Biochemist: A tryptophan stands out on one helix of this target, a hotdog fold thioesterase from Bacteroidota.

The target sequence is: MADSKKIWYADPTVESIEWMNANTLADSLHIRVTEIGSDYIKGTMPVDGRTKQPFGLLHGGASVALAETLGSIASFLMVNPDLFIGVGIEINANHIKAVTGGTVTGICKPIHAKGMNHIWEIRIFNDAEELVCISRFTCTIVSKARMLGK

The starting minibinder, 66 residues long, is: HLTKEELERILSQFFFEFFKANVLNAVRDGRLSKKSARAAIAFRKQFGGISDEDIEDLMRQVENIQ

Co-folded model of the target and the binder:
């Protein structure tokens, strides 16, 4: 569902942001951003030995890692990263449906993405397109100049 | 006496050095393709603050990784 009204600071593509996952938790869990829309991003995460809990179900914490990854990237895309950095300050999640294999897809959309506080909604779906997790992520935007004690 | 413009240039250069190190290391480690690295560099160019020469140099460094 393309929207002609873009919210991002510049013109990102999936390829242009892949560097952000290298040598990170997202890389370890095989999280991939697969689509950047005008006001959303989508990403996937496999349900396998890296993301499962001991009884063979997708680990709730892995779902949260997917949600936080998507929300953090979204906030990064909203600002000039030379001047600002996003810091996650709260995430919550409700796990609705167990997942035993396949791939989950997260869709990150803004609830409020203006100013210095961004609130993202991340919905995560299984291969049957059933909702398995709903998350809300709050990211605070901090000036790098202020962090340096200027 | 740093002006706002001078501070922003310093911050841009600092982020560029961080960005450069991460991209080059990821390509060297096989964790980022050269295609994605080129796309990342083109995207970074959109923020300004870095000379065309430095951008081109980074592109060459990426292409020269074995």
């Amino acid at each position: 569902m393309a929207d002609s009204k873009k919210i991002w600071y510049a013109d990102p593509t999936v390829e242009s942001i892949e560097w952000m996952n290298a040598n990170t938790l997202a890389d370890s869990l095989h999280i991939r951003v697969t689509e950047i829309g005008s006001d959303y991003i989508k990403g996937t995460m496999p349900v396998d030995g890296r993301t499962k809990q001991p009884f063979g179900l997708l680990h709730g914490g892995a779902s949260v890692a997917l949600a936080e990854t998507l929300g953090s990237i979204a906030s990064f895309l909203m600002v000039n990263p030379d001047l600002f950095i996003g810091v996650g300050i709260e995430i919550n999640a409700n796990h609705i449906k167990a997942v035993t294999g396949g791939t989950v897809t997260g869709i990150c959309k803004p609830i409020h993405a203006k100013g210095m506080n961004h609130i993202w909604e991340i919905r995560i779906f299984n291969d049957a397109e059933e909702l398995v997790c709903i998350s809300r992520f709050t990211c605070t935007i901090v000036s790098k100049a202020r962090m340096l004690g200027k | 006496h740093l002006t706002k413009e001078e501070l922003e240039r310093i911050l841009s250069q600092f982020f560029f050095e961080f960005f450069k190190a991460n991209v080059l290391n990821a390509v060297r480690d096989g964790r980022l393709s050269k295609k994605s690295a080129r796309a990342a560099i083109a995207f970074r160019k959109q923020f300004g603050g870095i000379s065309d020469e430095d951008i081109e140099d980074l592109m060459r460094q990426v292409e020269n990784i074995q």

How does the binder meet that tryptophan?

Structural biologist: It surrounds the target's W19 with F18, F19, N22 and V23 from its first helix, L32 from a loop and A40 from its second helix. Elsewhere, binder S12 and R44 engage target D82, and binder R31 pairs with target D27. These structures and all the effects on binding come from computation and an interface score, with nothing measured experimentally.

Biochemist: What happens with F43L/F47Y in the binder's second helix?

Structural biologist: Predicted affinity is higher, and this becomes the working design. F43 lies against target A10, D11, P12, S16 and L77, whereas the smaller leucine keeps only P12 and S16. Y47 retains the phenylalanine's contacts with target Y9, A10 and P81, and binder F15 now reaches target F76. The helices may settle better, but neither replacement can be credited alone.

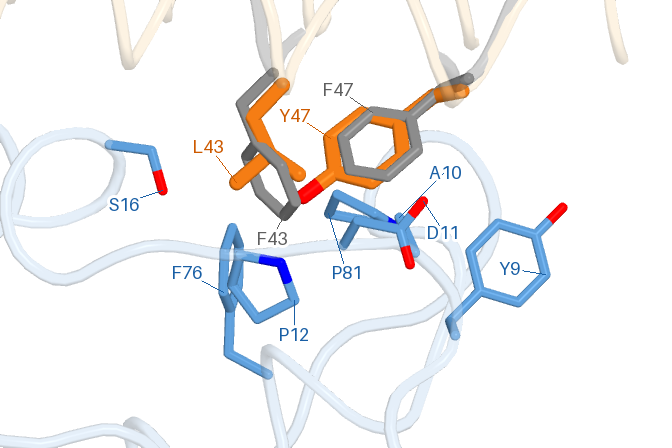
F43L/F47Y, with old side chains in gray, new ones in orange, and target Y9, A10, D11, P12, S16, F76 and P81 in blue. Here and below, any dashes link polar atoms that lie close in one sampled model; the text goes by what most predictions agree on, which may be fewer bonds.

Biochemist: How does S12L/R44L compare with that?

Structural biologist: It is far inferior by the score. In the first helix, S12 gives up its hydrogen bond to target D82, and in the second, R44 gives up its salt bridge. L12 still rests against the aspartate, while L44 hardly reaches it. Leaving a carboxylate beside hydrocarbon without its polar partners is probably costly.

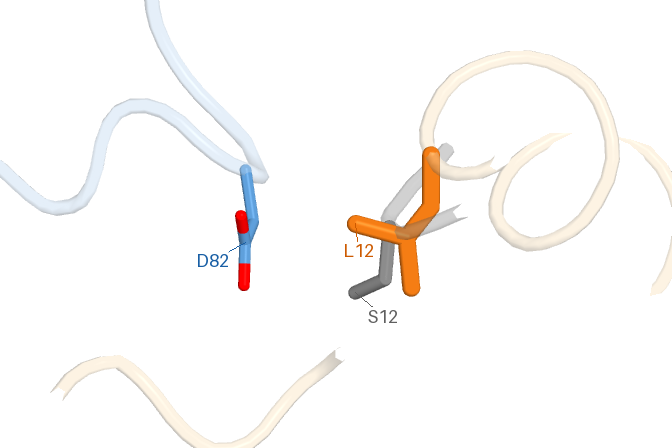
S12L beside target D82.

Biochemist: And L32M, in the loop between those helices?

Structural biologist: That brings a large predicted loss. Methionine touches target E18 and W19 just as leucine does, but binder F18 loses target W19, F15 loses target F76, and R31 stops hydrogen-bonding to target N23. Leucine's branched shape may fit better here, though the local contacts don't explain so large an effect.

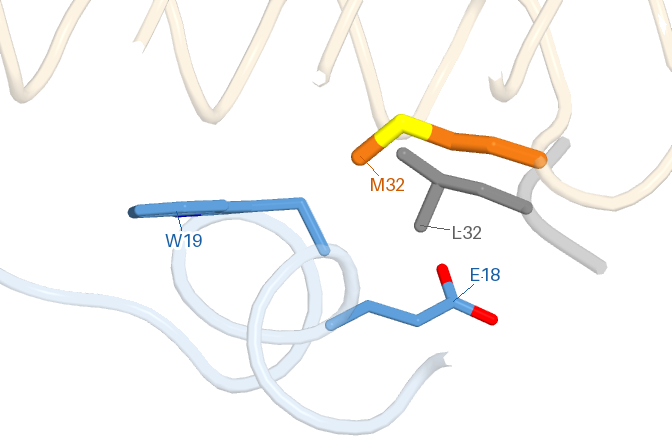
L32M next to target E18 and W19.

Biochemist: What about changing two loop residues, with R31G/L32F?

Structural biologist: The calculation strongly disfavors it. Glycine has no side chain to keep R31's salt bridge to target D27 or its hydrogen bond to target N23. F32 still lies against target E18 and W19. The missing charge, a looser loop and the bulkier ring could each contribute.

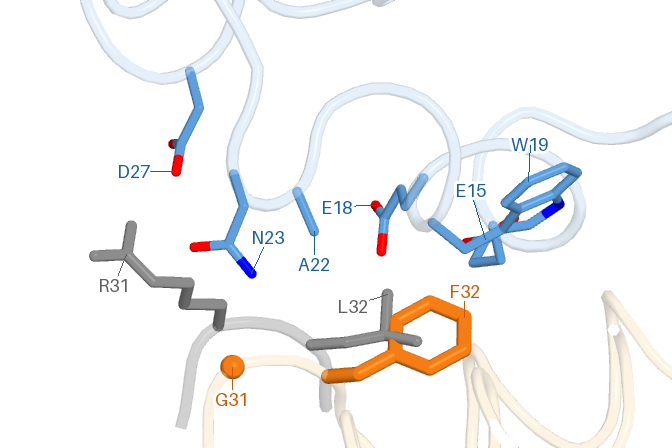
R31G/L32F with target E15, E18, W19, A22, N23 and D27.

Biochemist: What does R31A/L43K do?

Structural biologist: It is predicted to be severely damaging, and no reliable binding arrangement emerges. I can only reason from the working design: alanine cannot pair with target D27, and lysine brings a charge to where L43 sits against target P12 and S16.

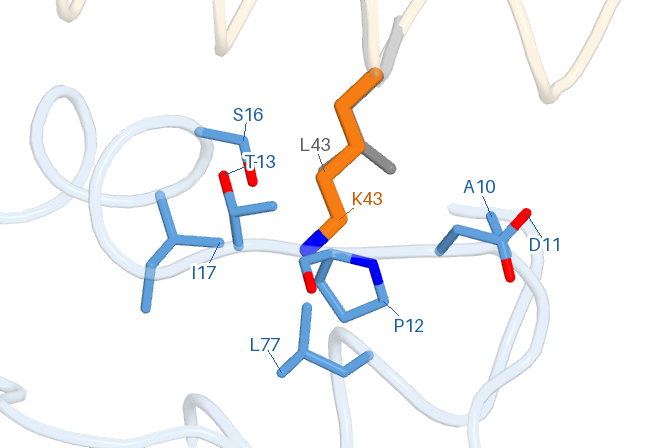
L43K laid onto the earlier design's pose, near target A10, D11, P12, T13, S16, I17 and L77.

Biochemist: How does S36H fare, in the second helix?

Structural biologist: Predicted affinity is much lower. Histidine keeps the contacts with target E15 and E18 but lacks serine's hydrogen bond to E18, and binder F15 slips off target F76. A small hydroxyl seems to meet this glutamate in a way the larger ring cannot.

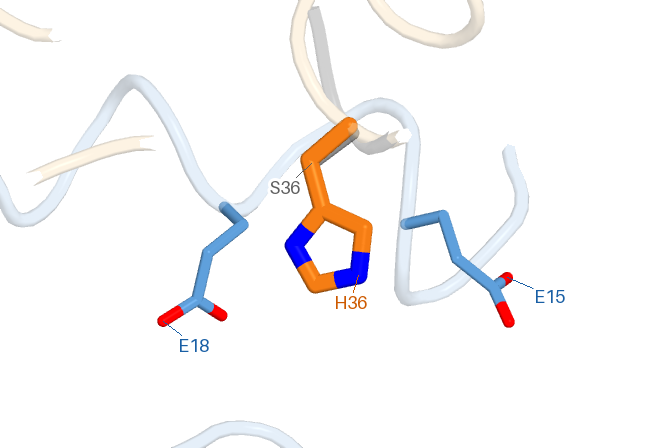
S36H beside target E15 and E18.

Biochemist: R44K keeps the positive charge. What is the result?

Structural biologist: The design is inferior by the score. Lysine still forms the salt bridge to target D82, but binder S12 loses its hydrogen bond there, and F15 trades target F76 and P81 for K144. Arginine's broad guanidinium group may organize this region in a way that charge alone does not.

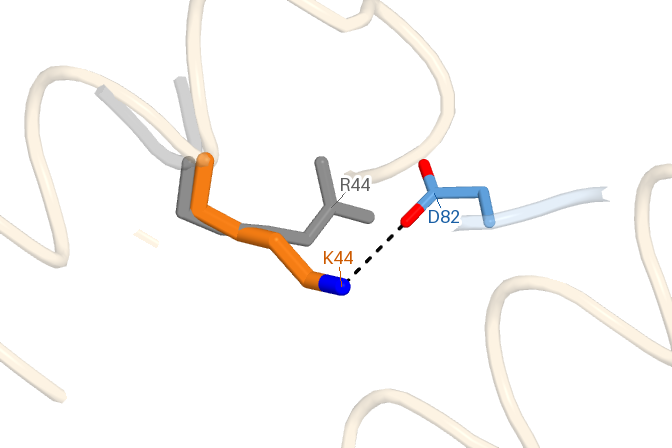
R44K facing target D82.

Biochemist: And L11M/Y47K, with one replacement in each helix?

Structural biologist: The predicted loss is large, and the binder's placement is too uncertain to assign contacts. In the working design, L11 rests on target K144 and A145, while Y47 covers target Y9, A10 and P81. A flexible, charged lysine may be a poor substitute for that ring, but the methionine could share the blame.

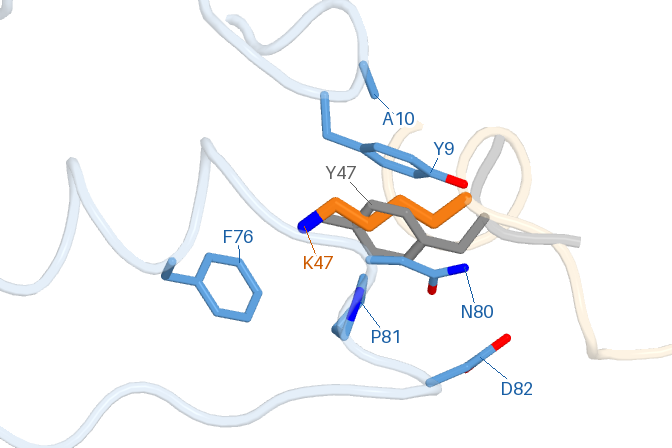
Y47K with target Y9, A10, F76, N80, P81 and D82.

Biochemist: What comes of N22R, in the first helix?

Structural biologist: It is predicted to be advantageous, and it joins F43L/F47Y in the working design. Asparagine simply leans on target W19. Arginine keeps that contact and adds hydrogen bonds to the backbone of target W19, M20 and A22. Its reach and multiple donors probably suit the carbonyls exposed where the target helix ends. Binder R31 loses its hydrogen bond to target N23, so that bond appears dispensable.

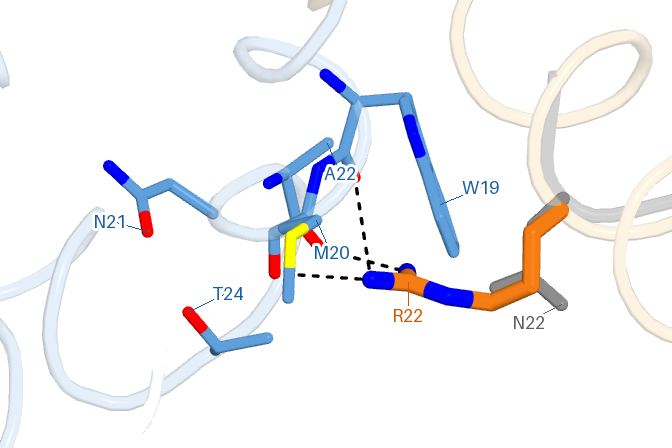
N22R among target W19, M20, N21, A22 and T24.

Biochemist: Starting from there, what does R31Y/A40I give?

Structural biologist: A design that is far inferior by the score, with no trustworthy model of the complex. Tyrosine cannot supply R31's salt bridge to target D27. In the second helix, A40 sits against target S16 and W19, where a branched isoleucine may not fit. This pair doesn't separate the two effects.

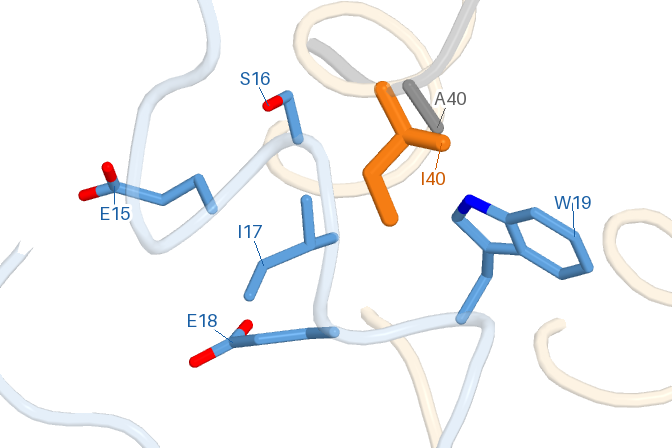
A40I superimposed on the earlier design's pose, with target E15, S16, I17, E18 and W19.

Biochemist: How about L11V/Y47F?

Structural biologist: Predicted affinity is lower. V11 keeps target K144 and A145 and adds L148, while F47 keeps the tyrosine's partners and gains a backbone hydrogen bond to target N80. Binder F14 and F15 also reach target L148, but F15 leaves target F76 and P81, and S12 sits less closely against target D82. The new contacts may reflect a shifted fit rather than a tighter one.

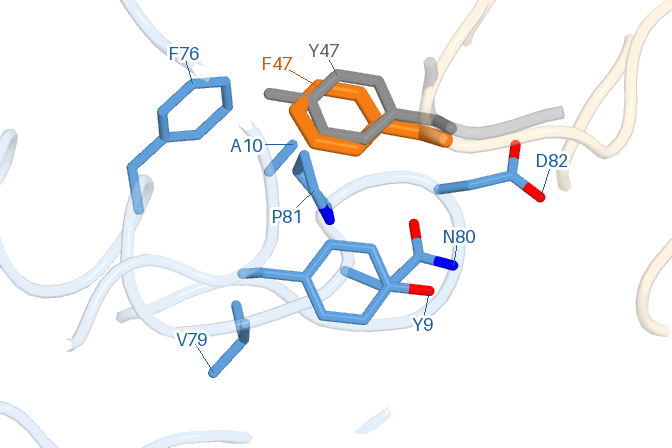
Y47F near target Y9, A10, F76, V79, N80, P81 and D82.

Biochemist: What is the effect of A26S/K35D?

Structural biologist: It is predicted to be tolerated, with essentially no change, and is not carried forward. In the first helix, A26 only grazes target A22, and serine grazes A22 and N23. In the second, K35 brushes target E15, whereas aspartate has no lasting contact. Binder S36 also loses E15. Both replaced positions seem peripheral.

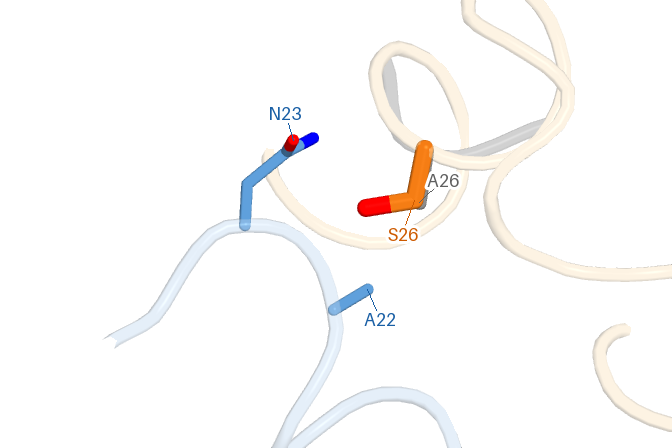
A26S beside target A22 and N23.

Biochemist: And K35R at one of those positions?

Structural biologist: The score is about level, so the working design keeps its lysine. Arginine turns the glancing contact with target E15 into a salt bridge. At an exposed edge, such a pair may only repay the cost of shedding water and fixing two flexible side chains.

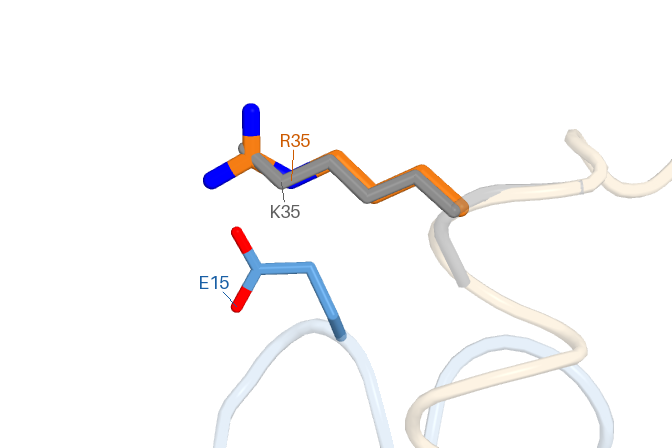
K35R facing target E15.

Biochemist: R22F puts an aromatic ring by the target's tryptophan. How does it do?

Structural biologist: It is heavily disfavored by the calculation. Phenylalanine contacts target W19 and A22 but cannot make arginine's hydrogen bonds to the backbone. Binder F18 also loses W19, and R31's restored bond to target N23 doesn't compensate. That supports hydrogen bonding, more than bulk, as arginine's contribution.

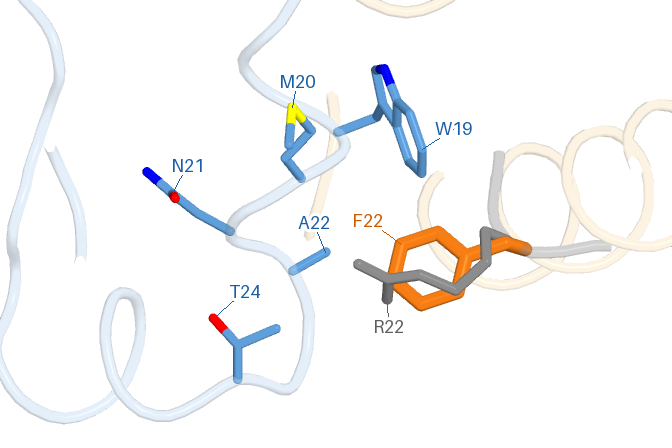
R22F among target W19, M20, N21, A22 and T24.

Biochemist: What does A40L do on its own?

Structural biologist: Predicted affinity is far lower, and the binder cannot be placed with any certainty. Here the effect belongs to position 40 alone. Alanine's methyl group tucks against target S16 and W19, and a larger side chain probably pushes the helices apart, which would also fit the result for R31Y/A40I.

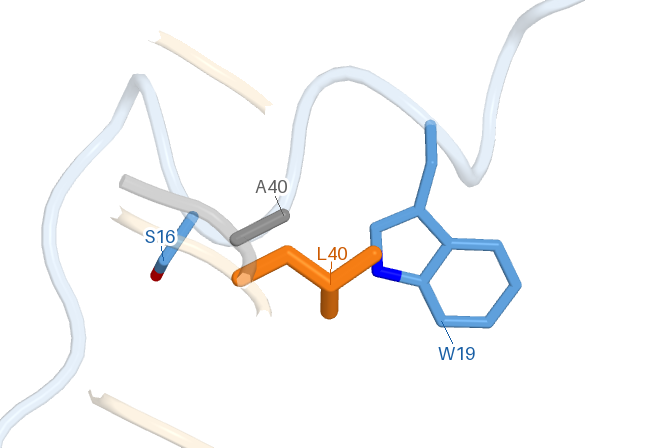
A40L with target S16 and W19.

Biochemist: What about L32S/R44K?

Structural biologist: That is a large predicted loss. Serine abandons leucine's contact with target W19 and scarcely meets E18. K44 holds the salt bridge to target D82, but binder S12 disengages from that aspartate. R44K alone has a milder cost in the earlier working design, so uncovering the tryptophan probably adds to the damage.

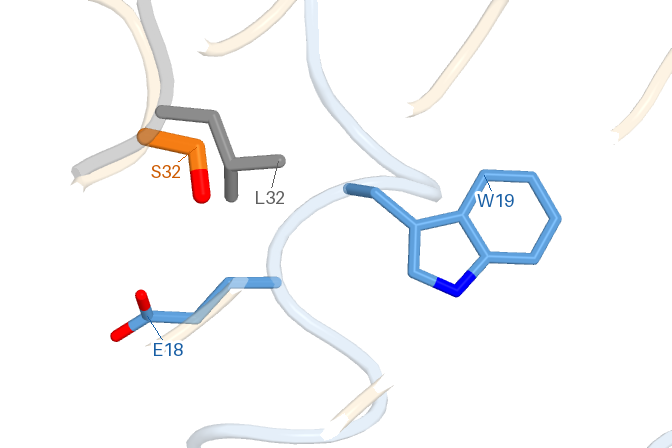
L32S next to target E18 and W19.

Biochemist: And G48R, in the loop after the second helix?

Structural biologist: The calculation disfavors it. Glycine and arginine both merely skim target D82, so the contacts offer no explanation. Glycine can adopt backbone angles that strain other residues, which may matter at the end of a helix.

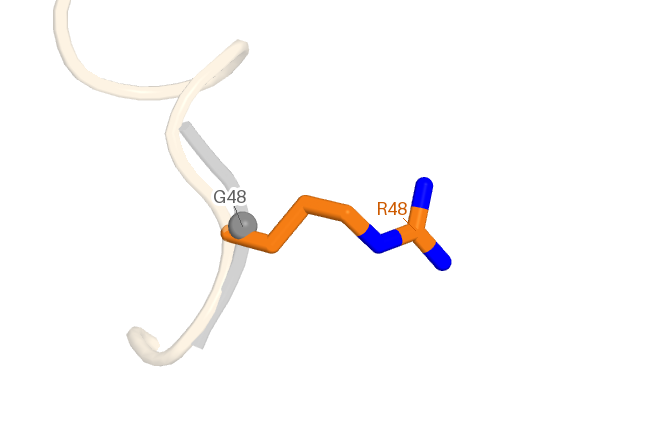
G48R, with no target residue close enough to be drawn.

Biochemist: How does L7E/K35R turn out?

Structural biologist: It is inferior by the score. In the first helix, L7 rests on target A145, which glutamate hardly reaches, and binder F15 exchanges target F76, P81 and D82 for K144. R35 again pairs with target E15. Since K35R alone is neutral, the likelier cause is putting a charge in place of leucine's nonpolar contact.

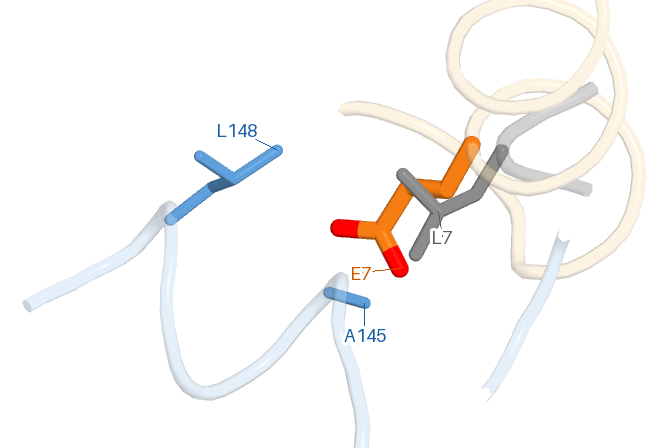
L7E near target A145 and L148.

Biochemist: What happens with F15S/Y47F?

Structural biologist: Predicted affinity is about the same, and the working design stays as it is. S15 gives up the ring's contacts with target F76 and P81 but hydrogen-bonds to D82. F47 still covers target Y9, A10 and P81, while binder F18 loses target W19. The new bond may offset the lost packing. It also suggests that F15's separation from target F76 is not enough to explain the losses in other designs.

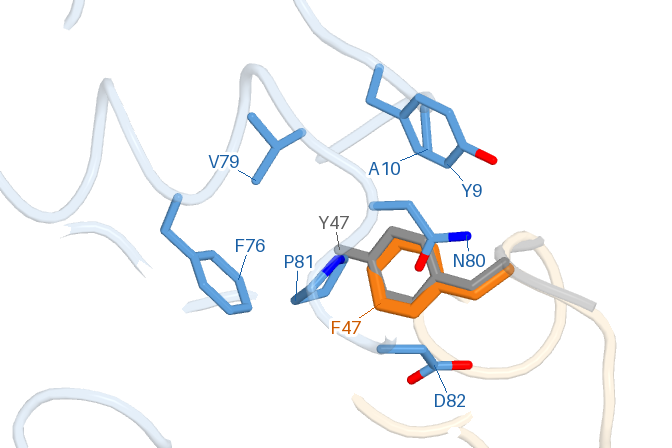
Y47F with target Y9, A10, F76, V79, N80, P81 and D82.

Biochemist: Which design is best overall?

Structural biologist: The one carrying N22R/F43L/F47Y. It is far superior to the start by the score, and its interface is predicted with confidence.

Its sequence is: HLTKEELERILSQFFFEFFKARVLNAVRDGRLSKKSARAAIALRKQYGGISDEDIEDLMRQVENIQ

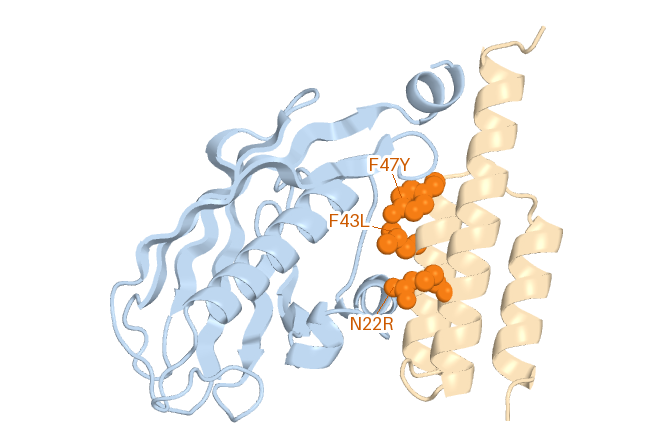
The whole final complex, with the target in pale blue, the binder in pale orange and the side chains of N22R/F43L/F47Y as orange spheres.

Biochemist: So what does this target want from a binder?

Structural biologist: The predictions favor a closely fitted nonpolar enclosure for target W19, built from binder F18, F19, V23, a leucine at 32 and a small alanine at 40. Beside it, they favor arginine at 22 to hydrogen-bond to the target backbone. The target's acidic residues are best served by specific binder partners: S12 and R44 for D82, S36 for E18, and probably R31 for D27, although R31 is only ever replaced alongside another residue.

Nonpolar contacts complete the modelled interface, with binder L7 and L11 by target A145, L43 on target P12, and an aromatic ring at 47 over target Y9, A10 and P81. Binder positions 26 and 35 appear permissive, and 15 accepts serine, at least together with Y47F.

The calculation disfavors bulk at 36 or 40, a phenylalanine at 22, arginine in place of G48, and stripping target D82 of its polar partners. Even the conservative L32M and R44K are predicted to be damaging, so near target W19 and D82 the predictions favor matching shape and hydrogen-bond geometry as well as charge and hydrophobicity.